The site on this target, a rhodanese domain-containing protein from the PVC group, poses a mixed chemical problem. Its largely helical surface sets methionine, leucine and tryptophan side chains among charged and amide groups, so a binder has to cover greasy surface without stranding the polar atoms nearby. The binder here is a 113-residue nanobody (VHH). All structures and binding effects below are computed, and however plausible they look, none has been measured.

Target sequence: MIDPSWEVDVPSVMEMKSVRMIDIRTADEVAFAPLAGEHEHIPMDRLLNEPEAIHPDEVTILVCAAGIRSGMATEWFRKQGVDSVYSLIGGQPVWNQIYTMN

Starting nanobody: DVQLVESGGGLVQPGGSLRLSCAASESSISGYVMAWYRQGPGEQRELVAVITIKGDPLYADSVKGRFTISRDNAKNMVYLLMSNLRPEDTAVYYCNRLGHEPWGQGTQVTVSS

The predicted pose of the binder on its target:
């Protein structure tokens, strides 16, 4: 079960002063529907194999298609004491919709 | 490419258990994060469990406490032990490299009274 305090909605992310956004979808998903705005792409399987890519001093938002993968990954990092990671509610489609409205 | 064949599905009553197996060939799974997905009738394929290279399991909320993913790299196998099954667990179950092509044929699990 993911703690709701480890989730963040799109408006809250857009109000943050300094935030790292990571798209954890597959390369094919990214090619089909790119995430809008400034971000990095680290597929979930690579992130789980290279967890040092997440730095505990940086607020990091994980983004996937619907929030399921990002929630699972966030919980995994939190159980290891990495408290700087969050899962984006609604995933890439909700982010893109709101991003393009502004 | 890793070739994956799922087995162990069947018809089971609510509250029952099943153990799914995933036999990998052509390449070792030892270097890959592996996963189980499921797809119910008319639904999109959904991720239910992930197991890291080192053997750490991750679960979707819908199956936590009921499903156990495991791997045996020496036998090139991935497993999903499903307990306390519910009608909503009815689906074709797929073993996969966390969303990468190719997909196998899957194994049907049907939970019905």
């Amino acid at each position: 079960m993911i703690d709701p305090s480890w989730e963040v909605d799109v408006p809250s992310v857009m109000e943050m002063k300094s935030v790292r956004m990571i798209d954890i979808r597959t390369a094919d998903e990214v090619a089909f529907a790119p995430l809008a705005g400034e971000h990095e792409h680290i597929p979930m399987d690579r992130l789980l194999n290279e967890p040092e890519a997440i730095h505990p001093d940086e607020v990091t938002i994980l983004v996937c298609a619907a929030g399921i993968r990002s929630g699972m990954a966030t919980e995994w990092f939190r159980k290891q004491g990495v408290d700087s990671v969050y899962s984006l509610i609604g995933g890439q489609p909700v982010w893109n919709q709101i991003y393009t409205m502004n | 490419d890793v070739q994956l064949v799922e087995s162990g599905g069947g018809l089971v009553q609510p509250g029952g258990s099943l153990r799914l197996s995933c036999a990998a060939s052509e390449s070792s799974i030892s270097g890959y994060v592996m996963a189980w997905y499921r797809q119910g009738p008319g639904e999109q394929r959904e991720l239910v469990a992930v197991i890291t290279i080192k053997g750490d399991p991750l679960y979707a909320d819908s199956v936590k406490g009921r499903f156990t993913i495991s791997r045996d790299n020496a036998k090139n196998m991935v497993y999903l032990l499903m307990s306390n099954l519910r009608p909503e667990d009815t689906a074709v179950y797929y073993c996969n490299r966390l969303g990468h092509e190719p997909w196998g044929q899957g194994t049907q699990v049907t939970v019905s009274s």

Residues are numbered sequentially along each chain, not by an antibody scheme. At the start, the nanobody's CDR2 lies against target L48, N49, M72 and W76, while CDR1 and CDR3 meet target D45. The framework also takes part: binder L47 rests on target R69 and M72, and binder K64 forms a salt bridge with target E75. All mutations are in the binder. Each candidate is made from, and compared with, the best design so far, called the reference.

The first candidate combines V33A in CDR1 with D56E in CDR2. Binder V33 rests against target D45, and binder D56 only grazes target W76. The pair comes out far behind in the prediction. No reliable binding pose emerges, so there are no new contacts to read, and the loss cannot be assigned to either the shorter side chain at 33 or the longer one at 56.

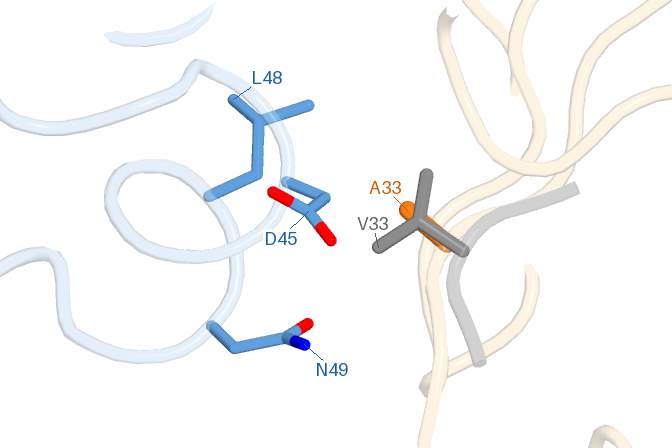
V33A is shown with target D45, L48 and N49, the old side chain in gray, the new one in orange and the target residues in blue. Here and below, any dashes link polar atoms that lie close in one sampled model; the discussion ignores those that don't recur across predictions.

L58W enlarges a CDR2 leucine that sits against target L48, M72 and W76. It is predicted to diminish binding greatly, and the model cannot place the nanobody with confidence. A rigid indole may simply be too large for the space among these hydrophobic side chains.

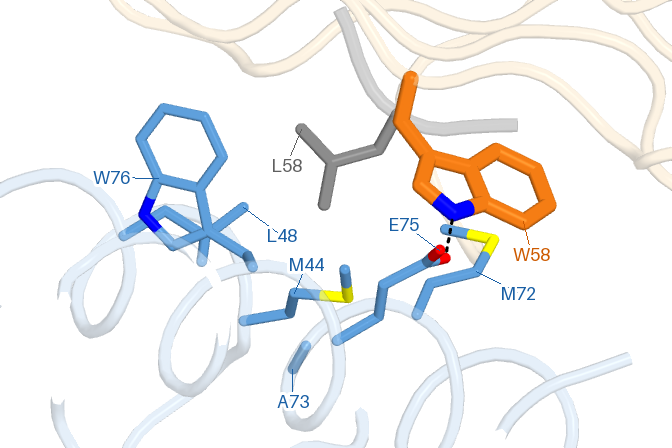
L58W is shown with target M44, L48, M72, A73, E75 and W76.

The next candidate pairs D56Y, at the edge of target W76, with L98H, which replaces a CDR3 leucine lying on target M44 and D45. It falls far behind the reference in the prediction, with no dependable pose. Histidine may be a poor partner for the methionine, but the tyrosine could equally be responsible.

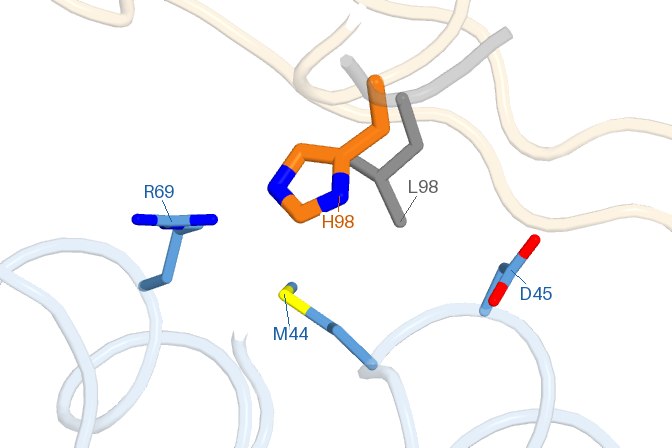
L98H is shown with target M44, D45 and R69.

D56V and L58I together put beta-branched side chains in place of the aspartate near target W76 and the leucine on target L48, M72 and W76. Predicted binding drops steeply, and the complex has no well-defined arrangement. Isoleucine matches leucine in size but not in shape, which could matter, although its effect cannot be separated from that of D56V.

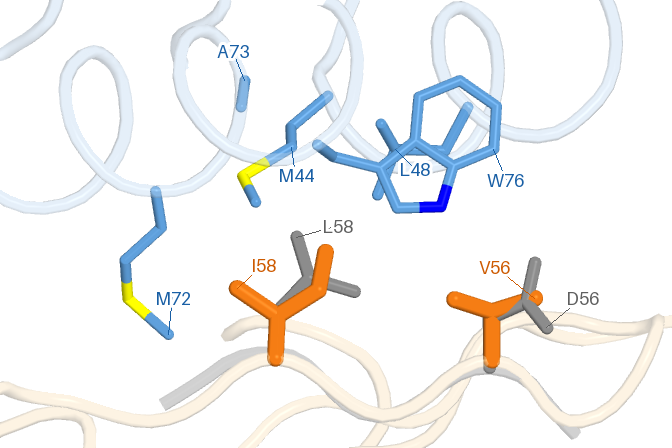
L58I and D56V are shown with target M44, L48, M72, A73 and W76.

L58M alone changes the same leucine, with its contacts to target L48, M72 and W76. The prediction is essentially unchanged, so the starting design remains the reference. Methionine reaches the same target residues, while binder V33 picks up target L48 and binder V50 loses target M72. A flexible hydrophobic chain of similar size apparently fits where tryptophan does not.

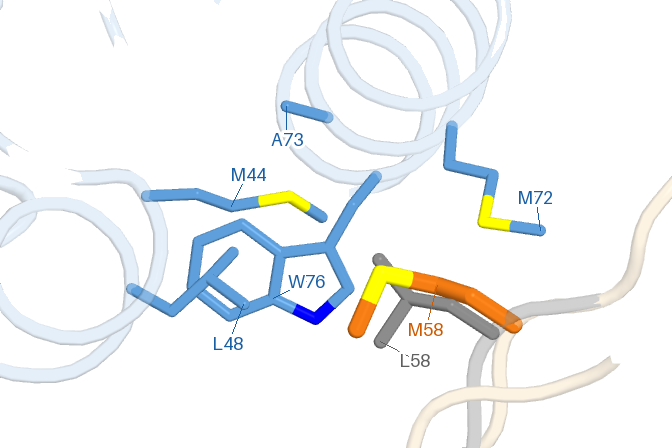
L58M is shown with target M44, L48, M72, A73 and W76.

D56N turns the carboxylate that skims target W76 into an amide of nearly the same shape. This candidate comes out far behind in the prediction and yields no trustworthy pose. The slight original contact does not explain so large an effect. It does suggest that the earlier changes at 56 could have accounted for the losses in their pairs.

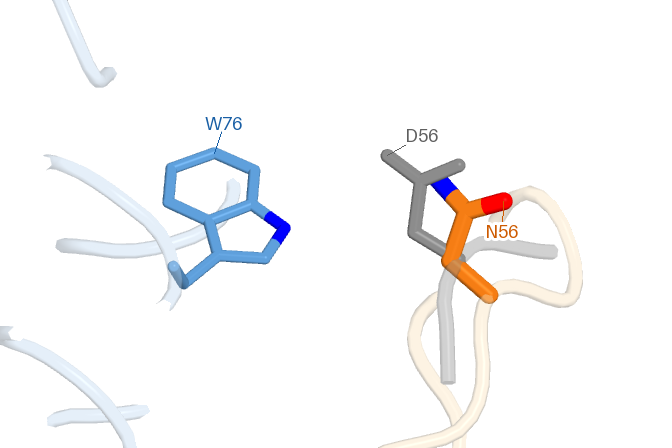
D56N is shown with target W76.

I53S replaces a CDR2 isoleucine that leans on target N49. It is predicted to boost binding and becomes the reference. The serine hydrogen-bonds to target N49, as does the backbone of binder G31, and binder V33 gains contact with target L48. A small hydroxyl group probably suits the target's amide better than a bulky hydrocarbon, and may let CDR1 approach more closely.

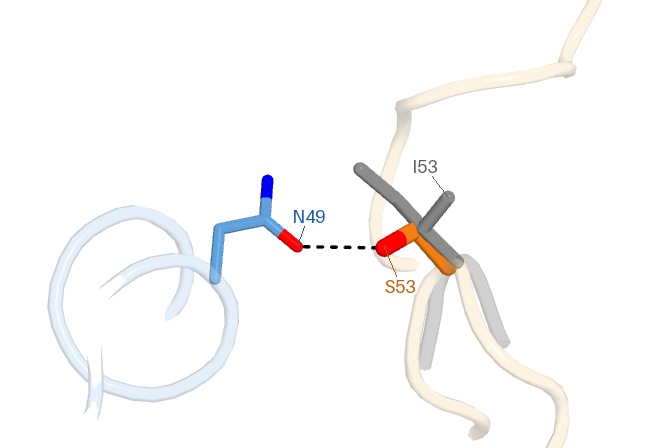
I53S is shown with target N49.

In this reference, binder D56 both lies against target W76 and hydrogen-bonds to it. D56L, which exchanges it for a hydrocarbon, is predicted to diminish binding sharply, and no credible pose is found. Leucine might seem a natural neighbor for tryptophan, but this version of CDR2 appears to depend on the aspartate, whether for its contact or for the loop's shape.

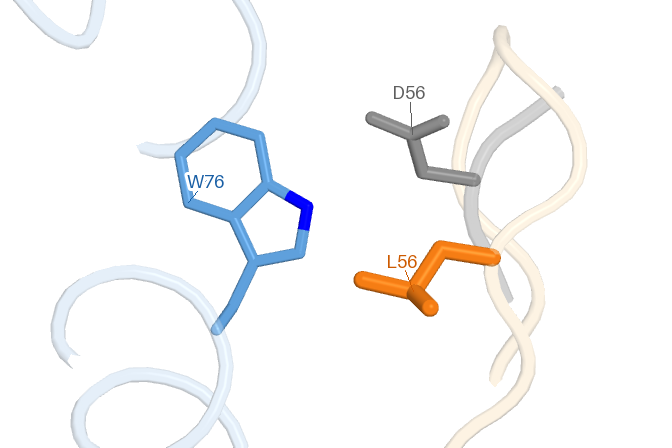
D56L is shown with target W76.

P57I alters a CDR2 proline that has no lasting contact with the target. The candidate comes out behind in the prediction. Isoleucine makes no lasting contact either, but binder V33, V50 and T52 lose their packing on target L48, M72 and W76, respectively, and binder D61 moves close to the like charge of target E75. The effect seems indirect, perhaps a shift in how this loop is held.

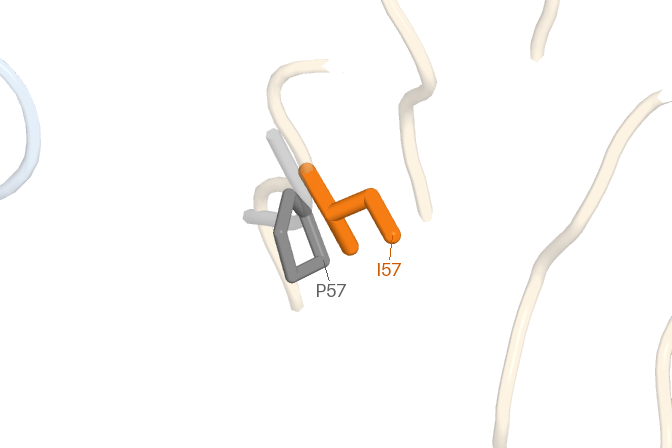
P57I is shown with no target residue close enough to be drawn.

V33N and T52P arrive together, replacing the valine on target D45 and L48 and the threonine on target L48 and W76. The pair comes out ahead in the prediction and is carried forward with I53S. Binder N33 hydrogen-bonds to the backbone and side chain of target D45 and to target N49, while still touching L48. Binder P52 only brushes target W76, but the backbone of binder D56 now hydrogen-bonds to that tryptophan, and binder L47 reaches target M44.

There are costs as well: binder G31 and S53 lose their bonds to target N49, binder V50 leaves target M72, and binder D61 nears target E75. An amide suits the polar groups around position 33, and proline may stiffen CDR2, but neither mutation can be credited alone.

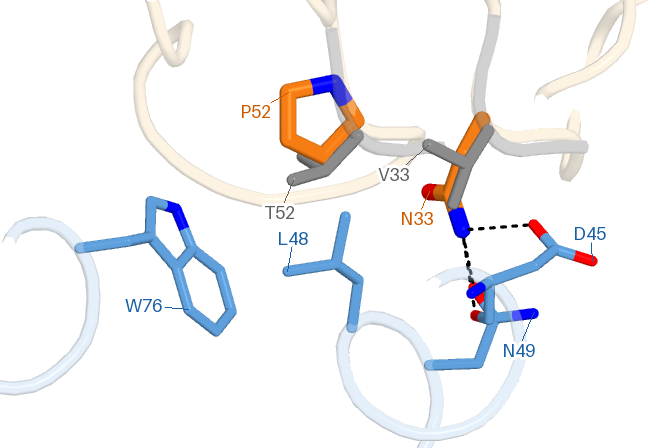
V33N and T52P are shown with target D45, L48, N49 and W76.

G99D adds a side chain at a CDR3 glycine with no persistent target contact. Predicted binding improves, and the mutation joins the reference. The aspartate lies against target T26 and D45 and hydrogen-bonds to the D45 backbone, while binder H100 gives up its bond to D45. Bringing two acids together looks unpromising, but the backbone bond and added packing probably outweigh any repulsion.

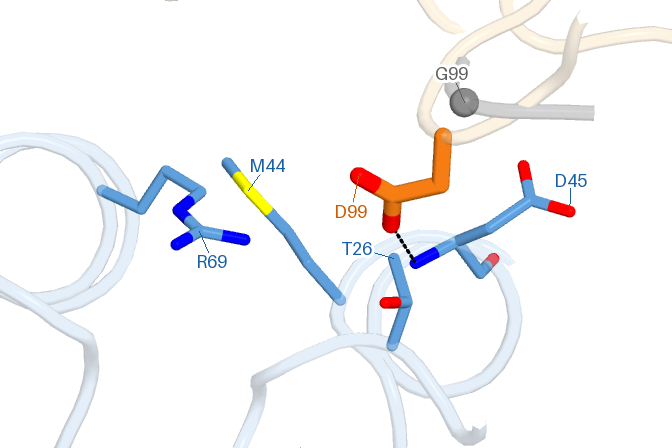
G99D is shown with target T26, M44, D45 and R69.

The next candidate combines L58M, at the leucine on target L48, M72 and W76, with Y59K, at a tyrosine that lightly touches target M72 and E75. It finishes level with the reference in the prediction and is not kept. Binder M58 retains the leucine's partners and adds target M44, whereas K59 only skims target M72 and forms no salt bridge with E75. Small gains in packing by binder N33 and P52 may be offset by losses elsewhere, including binder D99's backbone bond to target D45.

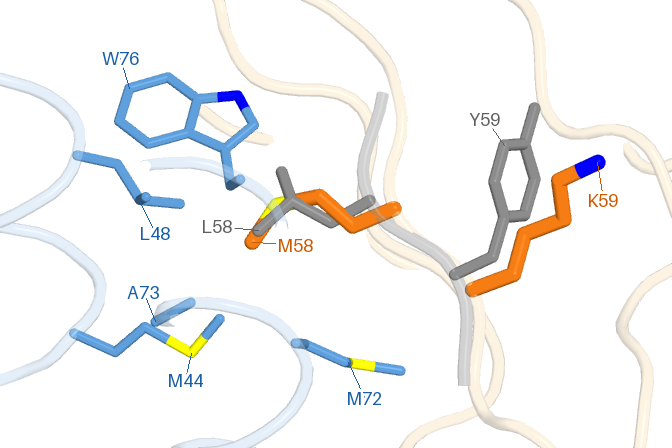
L58M and Y59K are shown with target M44, L48, M72, A73 and W76.

N33L and L58P replace the asparagine bonded to target D45 and N49 and the leucine spanning target L48, M72 and W76. Together they are predicted to diminish binding severely. Binder L33 touches target D45 and L48 without hydrogen bonds, and P58 reaches only target M72. The backbone bond from binder D56 to target W76 also disappears. Binder G31 and S53 regain target N49, but this apparently cannot make up for thinning both the polar and the hydrophobic contacts. Each mutation's share is unknown.

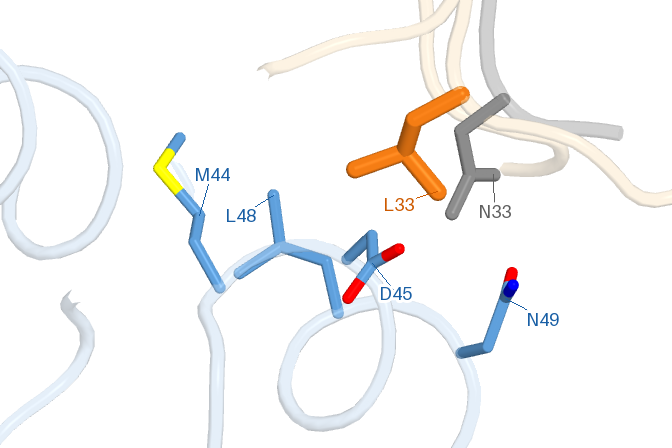
N33L is shown with target M44, D45, L48 and N49.

P57V changes the proline that, in this reference, just reaches target W76. Predicted binding holds about steady, and the reference stands. Valine makes no stable target contact, and the rest of the interface is undisturbed. The contrast with P57I could reflect the smaller side chain or the intervening mutations, including the proline now at 52.

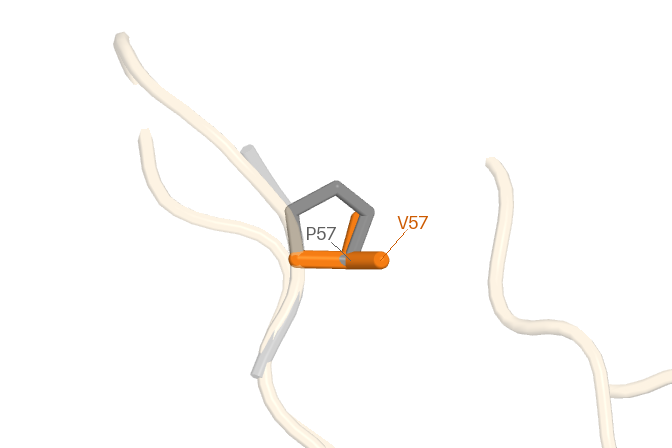
P57V is shown with no target residue close enough to be drawn.

D56R reverses the charge of a residue that now bonds to target W76 through its backbone. The prediction barely moves, and the mutation is not adopted. Arginine keeps the same backbone bond, which may explain why the side chain matters little here. The earlier substitutions at 56 were made before that bond appeared, so the tolerance may belong to this reference rather than to arginine.

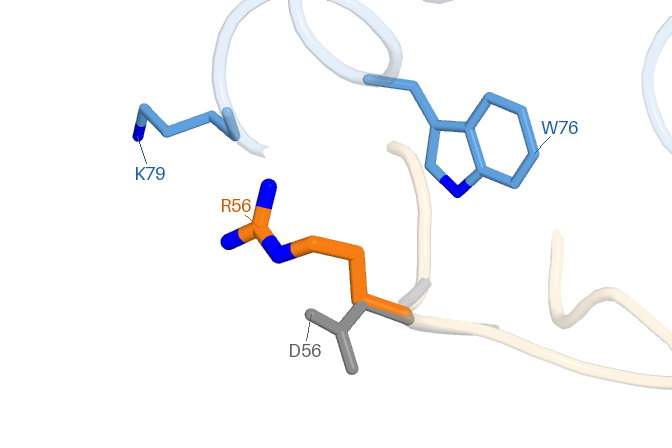
D56R is shown with target W76 and K79.

L98R puts a positive charge in place of the leucine covering target M44 and D45. It comes out far behind in the prediction. The arginine does form a salt bridge with target D45, but contact with M44 is lost, as is binder D99's bond to the D45 backbone. The ion pair seems a poor trade for those interactions.

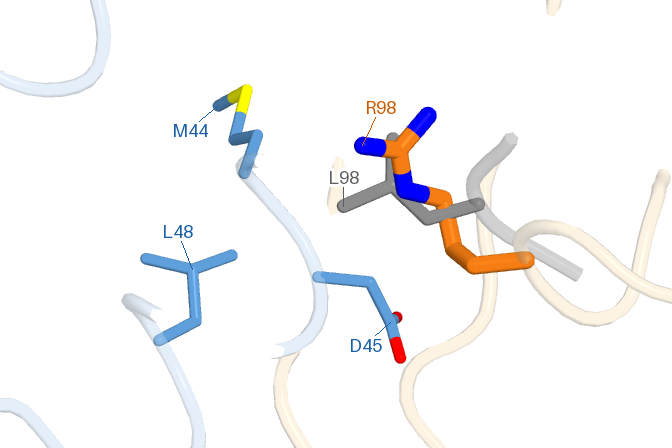
L98R is shown with target M44, D45 and L48.

The best design overall carries V33N, T52P, I53S and G99D. It comes out far ahead of the starting nanobody in the prediction, and its interface is modelled with confidence.

Final nanobody: DVQLVESGGGLVQPGGSLRLSCAASESSISGYNMAWYRQGPGEQRELVAVIPSKGDPLYADSVKGRFTISRDNAKNMVYLLMSNLRPEDTAVYYCNRLDHEPWGQGTQVTVSS

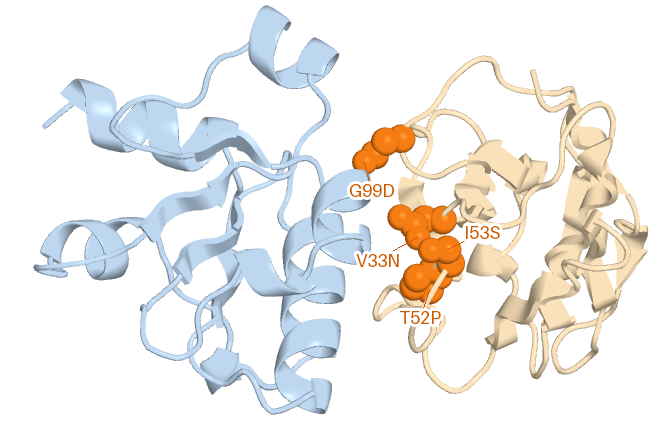
The whole final complex is shown with the target in pale blue, the binder in pale orange and the side chains that differ from the start as orange spheres.

The predictions favor a binder that meets each part of this site with its own chemistry. Around target D45 and N49, they favor compact polar side chains: asparagine at binder 33, introduced together with proline at 52, aspartate at 99 to reach the D45 backbone, and serine rather than isoleucine at 53. Over target L48, M72 and W76, they favor leucine or methionine at binder 58, and over target M44, leucine at 98. The framework completes the modelled interface, with binder L47 on target M44, R69 and M72, binder K64 paired with target E75, and binder D61 bonded to the backbone of target M1 and I2, though also near the like charge of E75.

The predictions argue against a bulky ring at 58 and against giving up the leucine at 98 for a salt bridge. They also favor leaving binder D56 and P57 in place, since changes there are at best neutral, and are tolerated only in the design where the backbone at 56 already bonds to target W76.